# Nanobody variants against a DUF3299 domain

The target is a DUF3299 domain-containing protein from Reichenbachiellaceae.

Target sequence: MLAIFLSLLFIPQLSGWELLSSVEIVMGYDDFMSAEVEQPKFSEQLKLREGKELTLEGFIIPLQQESDQDYFVLSRFPYQSCFFCGAAGPETVVEVYSDRQFRFTDERVRVTGKLRLNDDNPLHLFYILEDCQVTKLD

Starting nanobody, numbered sequentially along the chain: QVQLQESGGGLVEAGGSLRLSCLGSGLFAFLQLVGWFRQAPGKEREFVASISRSGGSTNYADSVKGRFTISRDNAKNTVYLQMSSLKPEDTAVYYCAGTRSRSGYVWGQGTQVTVSS

Here is the predicted structure of the unmutated complex.
Amino acid sequence: MLAIFLSLLFIPQLSGWELLSSVEIVMGYDDFMSAEVEQPKFSEQLKLREGKELTLEGFIIPLQQESDQDYFVLSRFPYQSCFFCGAAGPETVVEVYSDRQFRFTDERVRVTGKLRLNDDNPLHLFYILEDCQVTKLD
Amino acid sequence: QVQLQESGGGLVEAGGSLRLSCLGSGLFAFLQLVGWFRQAPGKEREFVASISRSGGSTNYADSVKGRFTISRDNAKNTVYLQMSSLKPEDTAVYYCAGTRSRSGYVWGQGTQVTVSS
């Protein structure tokens, strides 16, 4: 009992992008598409953090012109990184829902919001931050 | 949200070519797989081709291998199906579909391809 408790006290607490990187990406096969698909297996630390506040710093990905100014995608890496050629994985991007409109910038931003995990809706990313506050960094 | 819109269908003579386009919006660039399916009258919808997000993995139904080529241009949020050596049995409504996982699919509205003999 005591030894197990002491071991848990020395386990590092992941945060930020390191927490999101703790996901195990497993390969499934989609018979309908005749292809492999990546599926998330969320770690216990991720599951314990769902609904909790998380802070990330990163870059806004430019999407097609949208009128929705309270929603965007945040990337760990600048857009020039070869995200679309597969160099960066699905654990490096999050959807951001904010209560306020935020003007697009190509500069780094800080986002703080409530973490939601998604393993079952194909129209959303693995990670979603809700009720977010967004601040430009310089 | 992701929305898909097909275009490029039409009437073509056997042996001819067509290029279909699937234009996506929203989170389109983040779909793991985008594919083409087709449905002829009185038949079930069948797989034609699929392409991964990076474009590095492509798959084809045996009936179209060597004649059809799937490709994608992520800068334009578009997936293409280049169809060559068309046959009357290729006549169908062609649908674009996408997924991030195996739990569900987003579909376009379809585009008619008619191959006359």

All structures and binding changes here are computational predictions, not experimental observations.

## CDR3 and the target's Pro122 loop

In the S103D variant, the predicted bond with the target is stronger than in the starting design. CDR3 Ser103 hydrogen-bonds to the backbone of target Asp120, whereas Asp103 only grazes target Asp30 and Pro122. Binder Arg100 gains a backbone-to-backbone hydrogen bond with that proline, so the benefit may come from a resettled loop. This variant becomes the template, the design on which further changes are made.

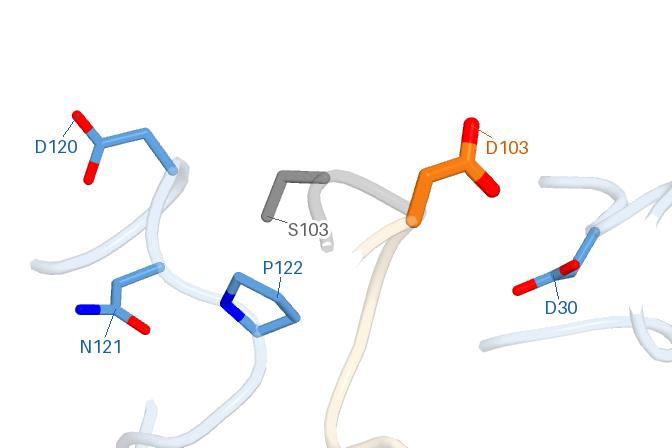
S103D, with the old side chain in gray, the new one in orange, and target Asp30, Asp120, Asn121 and Pro122 in blue. Dashes in these pictures mark polar contacts in a single prediction; some don't hold up in repeat predictions, and the text doesn't count them.

Between the template and the R102K variant, neither is predicted to bind better. Arg102 only brushes target Asp30, Gln39 and Pro122, and lysine just reaches Gln39. Exchanging positive side chains probably matters little with contact this light. Arg102 stays.

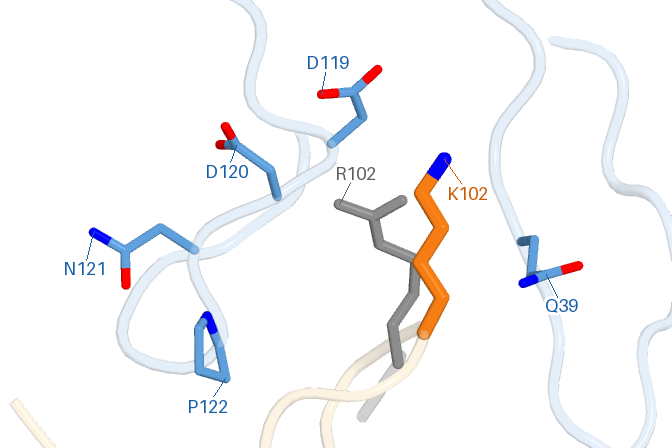
R102K beside target Gln39, Asp120 and Pro122.

## CDR1 and the hydrophobic patch

A29L is likely a wash. Alanine and leucine at this CDR1 position both rest against target Phe84, and the extra carbons find no new partner. The template keeps Ala29.

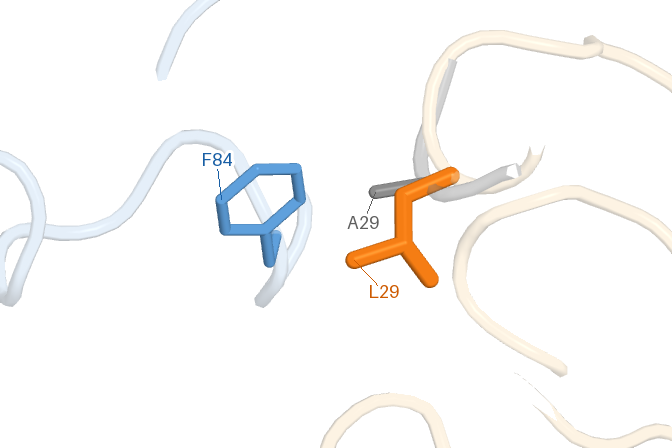
A29L beside target Phe84.

With F30Y, predicted binding is far weaker than in the template. Binder Phe30 nestles among target Ile61, Val73, Phe83, Val93 and Leu125. Tyrosine retains only Phe83 and Leu125, and binder Asn74 loses its hydrogen bond to the target's Phe84 backbone. The added hydroxyl probably fits poorly in such greasy surroundings, and Phe30 stays.

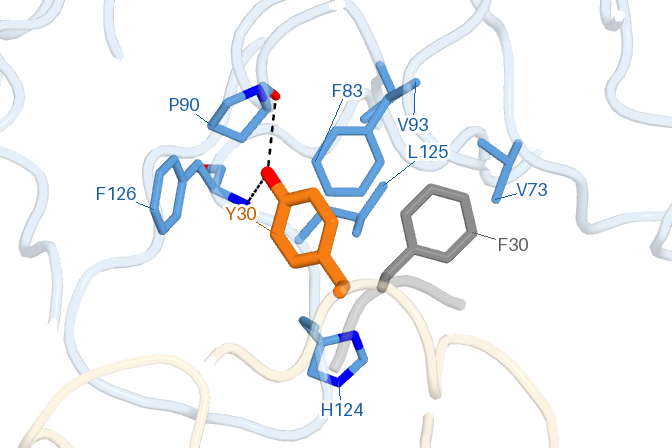
F30Y with target Val73, Phe83, Val93 and Leu125.

Of the template and the Q32K variant, the template is the better predicted binder by far and is kept. Gln32 lies against target Val37 and Glu38 and hydrogen-bonds to the Glu38 backbone. The lysine variant cannot be placed reliably on the target. A positive charge near a glutamate looks attractive, but this strand seems to need the neutral amide.

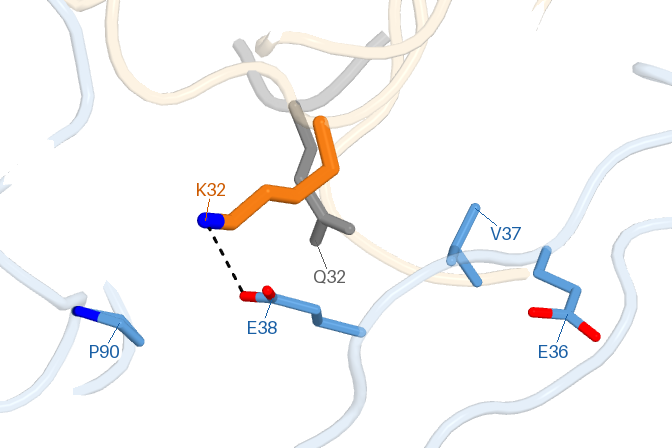
Q32K beside target Glu36, Val37 and Glu38.

L27S is likely a setback. Leu27 leans on target Leu63, while serine only skims target Tyr71 and Leu123. Binder Phe30 also trades target Ile61, Phe83 and Val93 for Phe84 and Glu95, suggesting that the leucine helps seat its aromatic neighbor. Leu27 is retained.

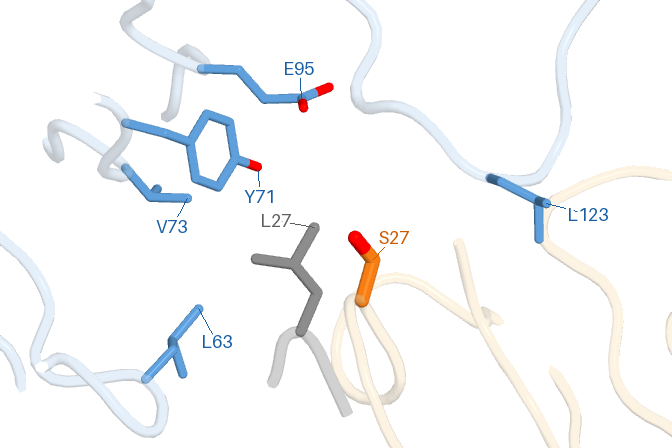
L27S with target Leu63, Tyr71 and Leu123.

## Around the target's Met33 and Leu123

In the L33H+V106S variant, the modelled bond is stronger than in the template. CDR1 Leu33 touches target Met33, Ala35 and Val37. Histidine gives up Val37 but adds a hydrogen bond to the target's Glu36 backbone, which leucine's side chain cannot make. In CDR3, Ser106 meets target Leu123 as valine does. The new bond is a plausible contributor, but the changes come together and neither can take the credit. Both enter the template.

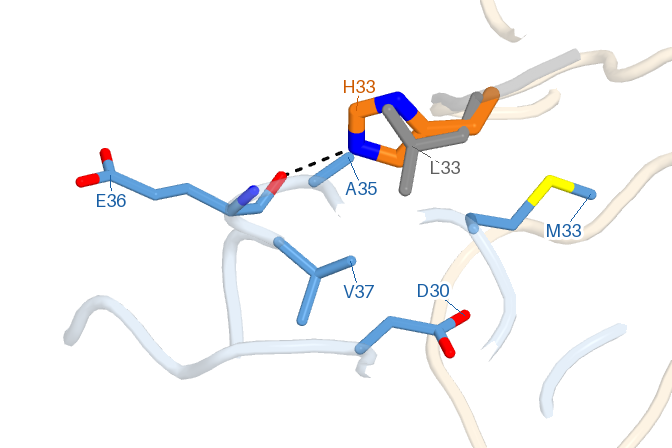
L33H with target Met33, Ala35, Glu36 and Val37.

Between the template and G104F, the prediction heavily favors the template. CDR3 Gly104 lies at the fringe of target Pro122 and Leu123. Phenylalanine presses against Pro122, but binder Arg102 loses its hydrogen bond to the target's Tyr29 backbone, and binder Ser54 leaves target Cys85. The loop may depend on glycine's small size or flexibility, and Gly104 stays.

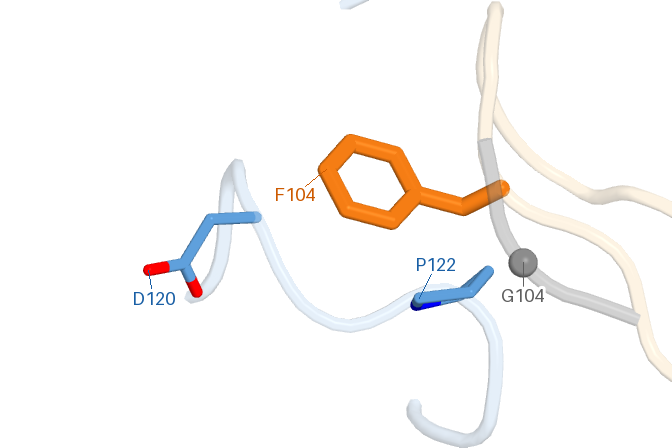
G104F beside target Asp120 and Pro122.

S50F is likely a major setback. CDR2 Ser50 sits against target Met33 and hydrogen-bonds to its backbone. With phenylalanine, no dependable binding arrangement emerges. The ring removes the hydroxyl and probably crowds a close-fitting spot, so Ser50 remains.

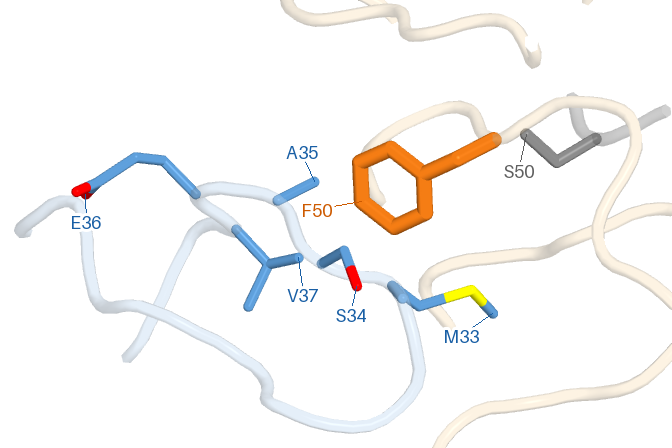
S50F with target Met33, Ser34 and Ala35.

## CDR3 along the target backbone

In the S101R variant, predicted binding is much weaker than in the template. Ser101 rests on target Pro122. Arginine also reaches target Gln39, Pro40 and Phe126 and hydrogen-bonds to the Asn118 and Asn121 backbones. Meanwhile, binder Arg100 loses its own bond to Asn121 and its contact with Phe126. The neighboring arginines may compete for one site, showing that added contacts need not help. Ser101 stays.

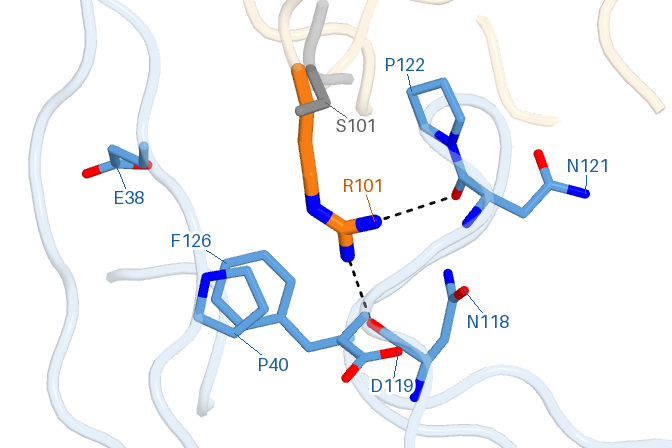
S101R with target Pro40, Asn118, Asn121, Pro122 and Phe126.

Of the template and the R100N variant, the variant is expected to bind better. Arg100 hydrogen-bonds to the backbones of target Asn121, Pro122 and His124 and lies against Pro122, Leu125 and Phe126. Asparagine keeps only the Pro122 and His124 bonds, while binder Phe30 gains target Leu63. The contacts do not fully explain the gain, though a short, neutral side chain may be cheaper to bury. R100N joins the template.

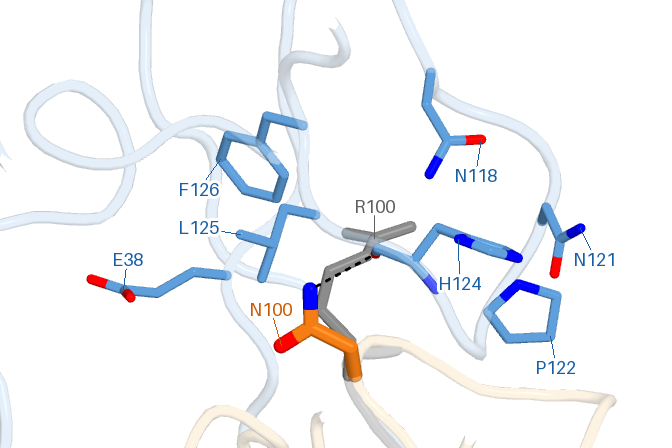
R100N with target Asn121, Pro122, His124, Leu125 and Phe126.

S101P is likely a large step backward. Serine contacts target Pro122, but the proline variant yields no trustworthy complex. Proline restricts the backbone and removes its amide hydrogen, which may distort the stretch beside binder Asn100. Since arginine also fares badly, a small, adaptable residue seems preferred, and Ser101 is kept.

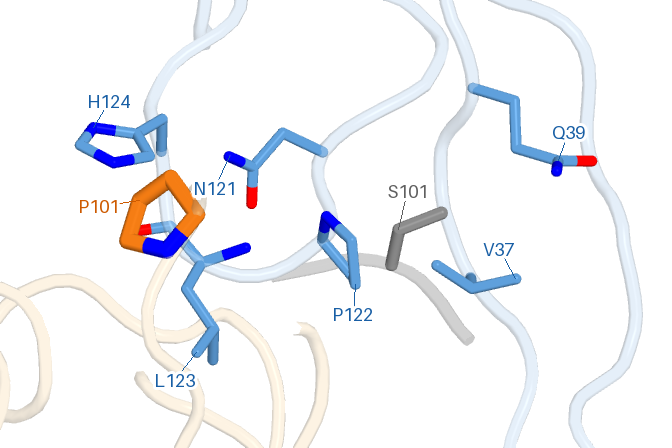
S101P laid onto the template's pose, near target Gln39, Asn121 and Pro122.

## Aromatic contacts and their neighbors

In the F30G variant, the computed bond is far weaker than in the template. Phe30 now contacts target Ile61, Leu63, Val73, Phe83 and Phe84, while glycine merely grazes the phenylalanines. Binder Leu27 also loses target Leu63. Together with the tyrosine result, this suggests that the patch needs both bulk and a nonpolar surface. Phe30 remains.

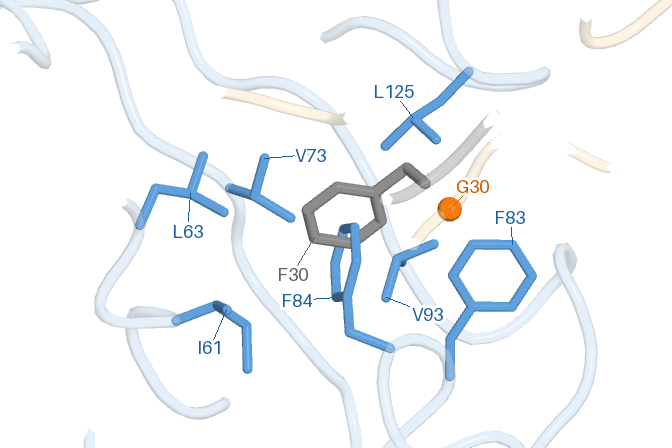
F30G with target Ile61, Leu63, Val73, Phe83 and Phe84.

Neither the template nor the S106R variant has a clear predicted edge. Arginine touches target Leu123, just as serine and valine do, so the position seems tolerant of size and charge. Ser106 stays.

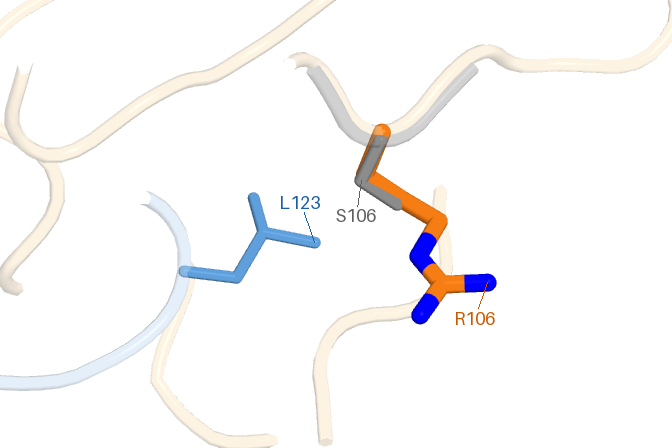
S106R beside target Leu123.

Y105E is likely a severe setback. CDR3 Tyr105 hydrogen-bonds to target Asp30 and lies against Asp30, Phe32 and Met33. Glutamate makes no lasting contact, and binder Thr99 and Asn100 lose their hydrogen bonds to the target's Pro122 backbone. Loss of the ring and repulsion from Asp30 probably both contribute. The template keeps Tyr105.

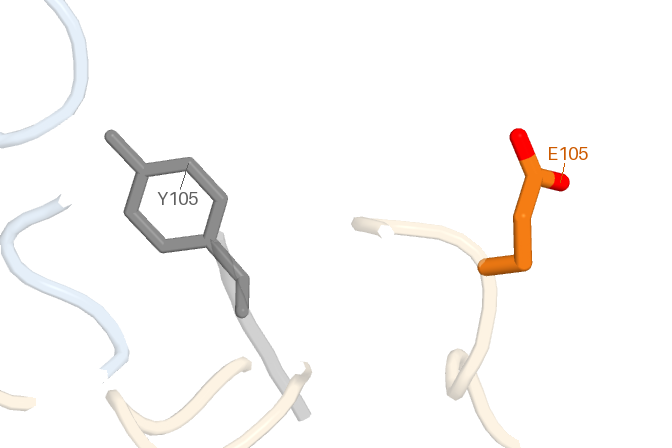
Y105E, with the template laid onto the variant's pose and no target residue near enough to draw.

With Y105W, the modelled bond is much weaker than in the template. Tryptophan still covers target Asp30, Phe32 and Met33 but lacks tyrosine's hydrogen bond to Asp30, and binder Thr99 again loses its bond to target Pro122. An aromatic ring alone appears insufficient, with tyrosine's hydroxyl or shape also mattering. Tyr105 stays.

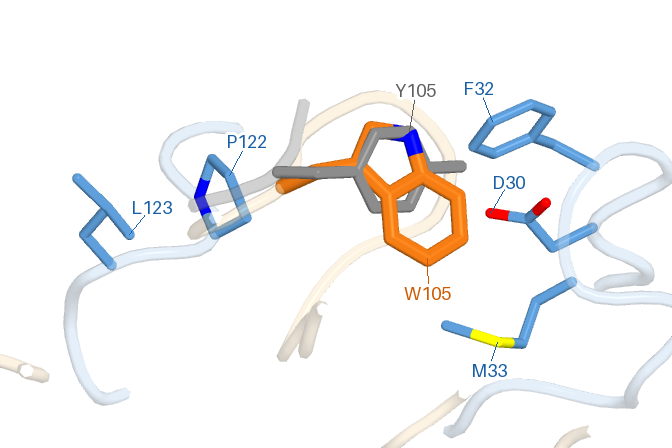
Y105W with target Asp30, Phe32 and Met33.

Between the template and the A29V variant, the prediction favors neither. Valine meets target Phe84, as alanine and leucine do, so extra hydrophobic bulk seems to earn nothing here. Ala29 is retained.

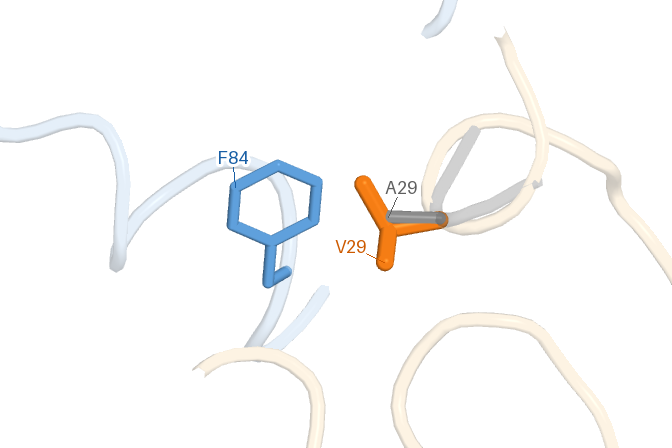
A29V beside target Phe84.

H33R+G98I is likely a step backward. Arg33 keeps histidine's contacts with target Met33 and Ala35 but loses the hydrogen bond to the Glu36 backbone. In CDR3, Ile98 settles against target Leu123, which glycine only brushes, and neighboring Thr99 loses its bond to target Pro122. Either change could be responsible, and neither is carried forward.

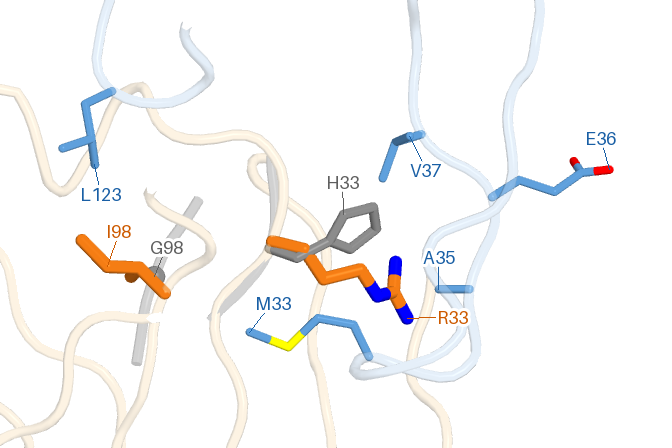
H33R+G98I with target Met33, Ala35, Glu36 and Leu123.

## The whole interface

The best design carries L33H+R100N+S103D+V106S. It is predicted to bind far better than the starting nanobody, with a confidently modelled interface.

Final sequence: QVQLQESGGGLVEAGGSLRLSCLGSGLFAFLQHVGWFRQAPGKEREFVASISRSGGSTNYADSVKGRFTISRDNAKNTVYLQMSSLKPEDTAVYYCAGTNSRDGYSWGQGTQVTVSS

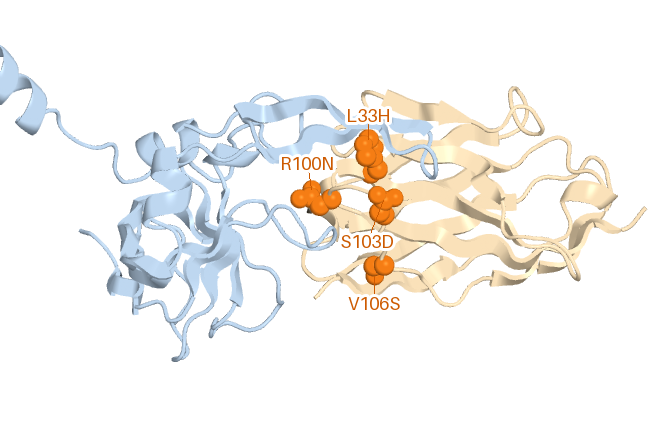
The final complex, with the target in pale blue, the binder in pale orange and the side chains that differ from the start as orange spheres.

The predictions favor a binder that covers the target's hydrophobic surfaces and hydrogen-bonds to the backbone around them. In CDR1, Phe30 supplies a nonpolar ring for the patch around target Ile61, Leu63, Val73 and Phe83, supported by binder Leu27. In CDR3, Tyr105 offers a ring to target Phe32 and Met33 and a hydrogen bond to Asp30. Framework Phe37, Phe47 and Trp107 also cover the target's Phe32 to Ser34 stretch, though no variant tests them.

Compact polar residues suit the target's backbone: binder Gln32 at Glu38, Ser50 at Met33, and Asn100 at Pro122 and His124. Binder His33, which bonds to target Glu36, is favored as part of a pair with Ser106. Aspartate is preferred to serine at binder position 103, perhaps through loop shape. Positions 29, 102 and 106 accept the alternatives tried with no clear gain.

The predictions argue against bulky side chains at binder positions 50, 101 and 104, proline at 101, lysine at 32, serine at 27, and Arg33 combined with Ile98. They also disfavor replacing Phe30 or Tyr105, even with the other aromatic residues tried.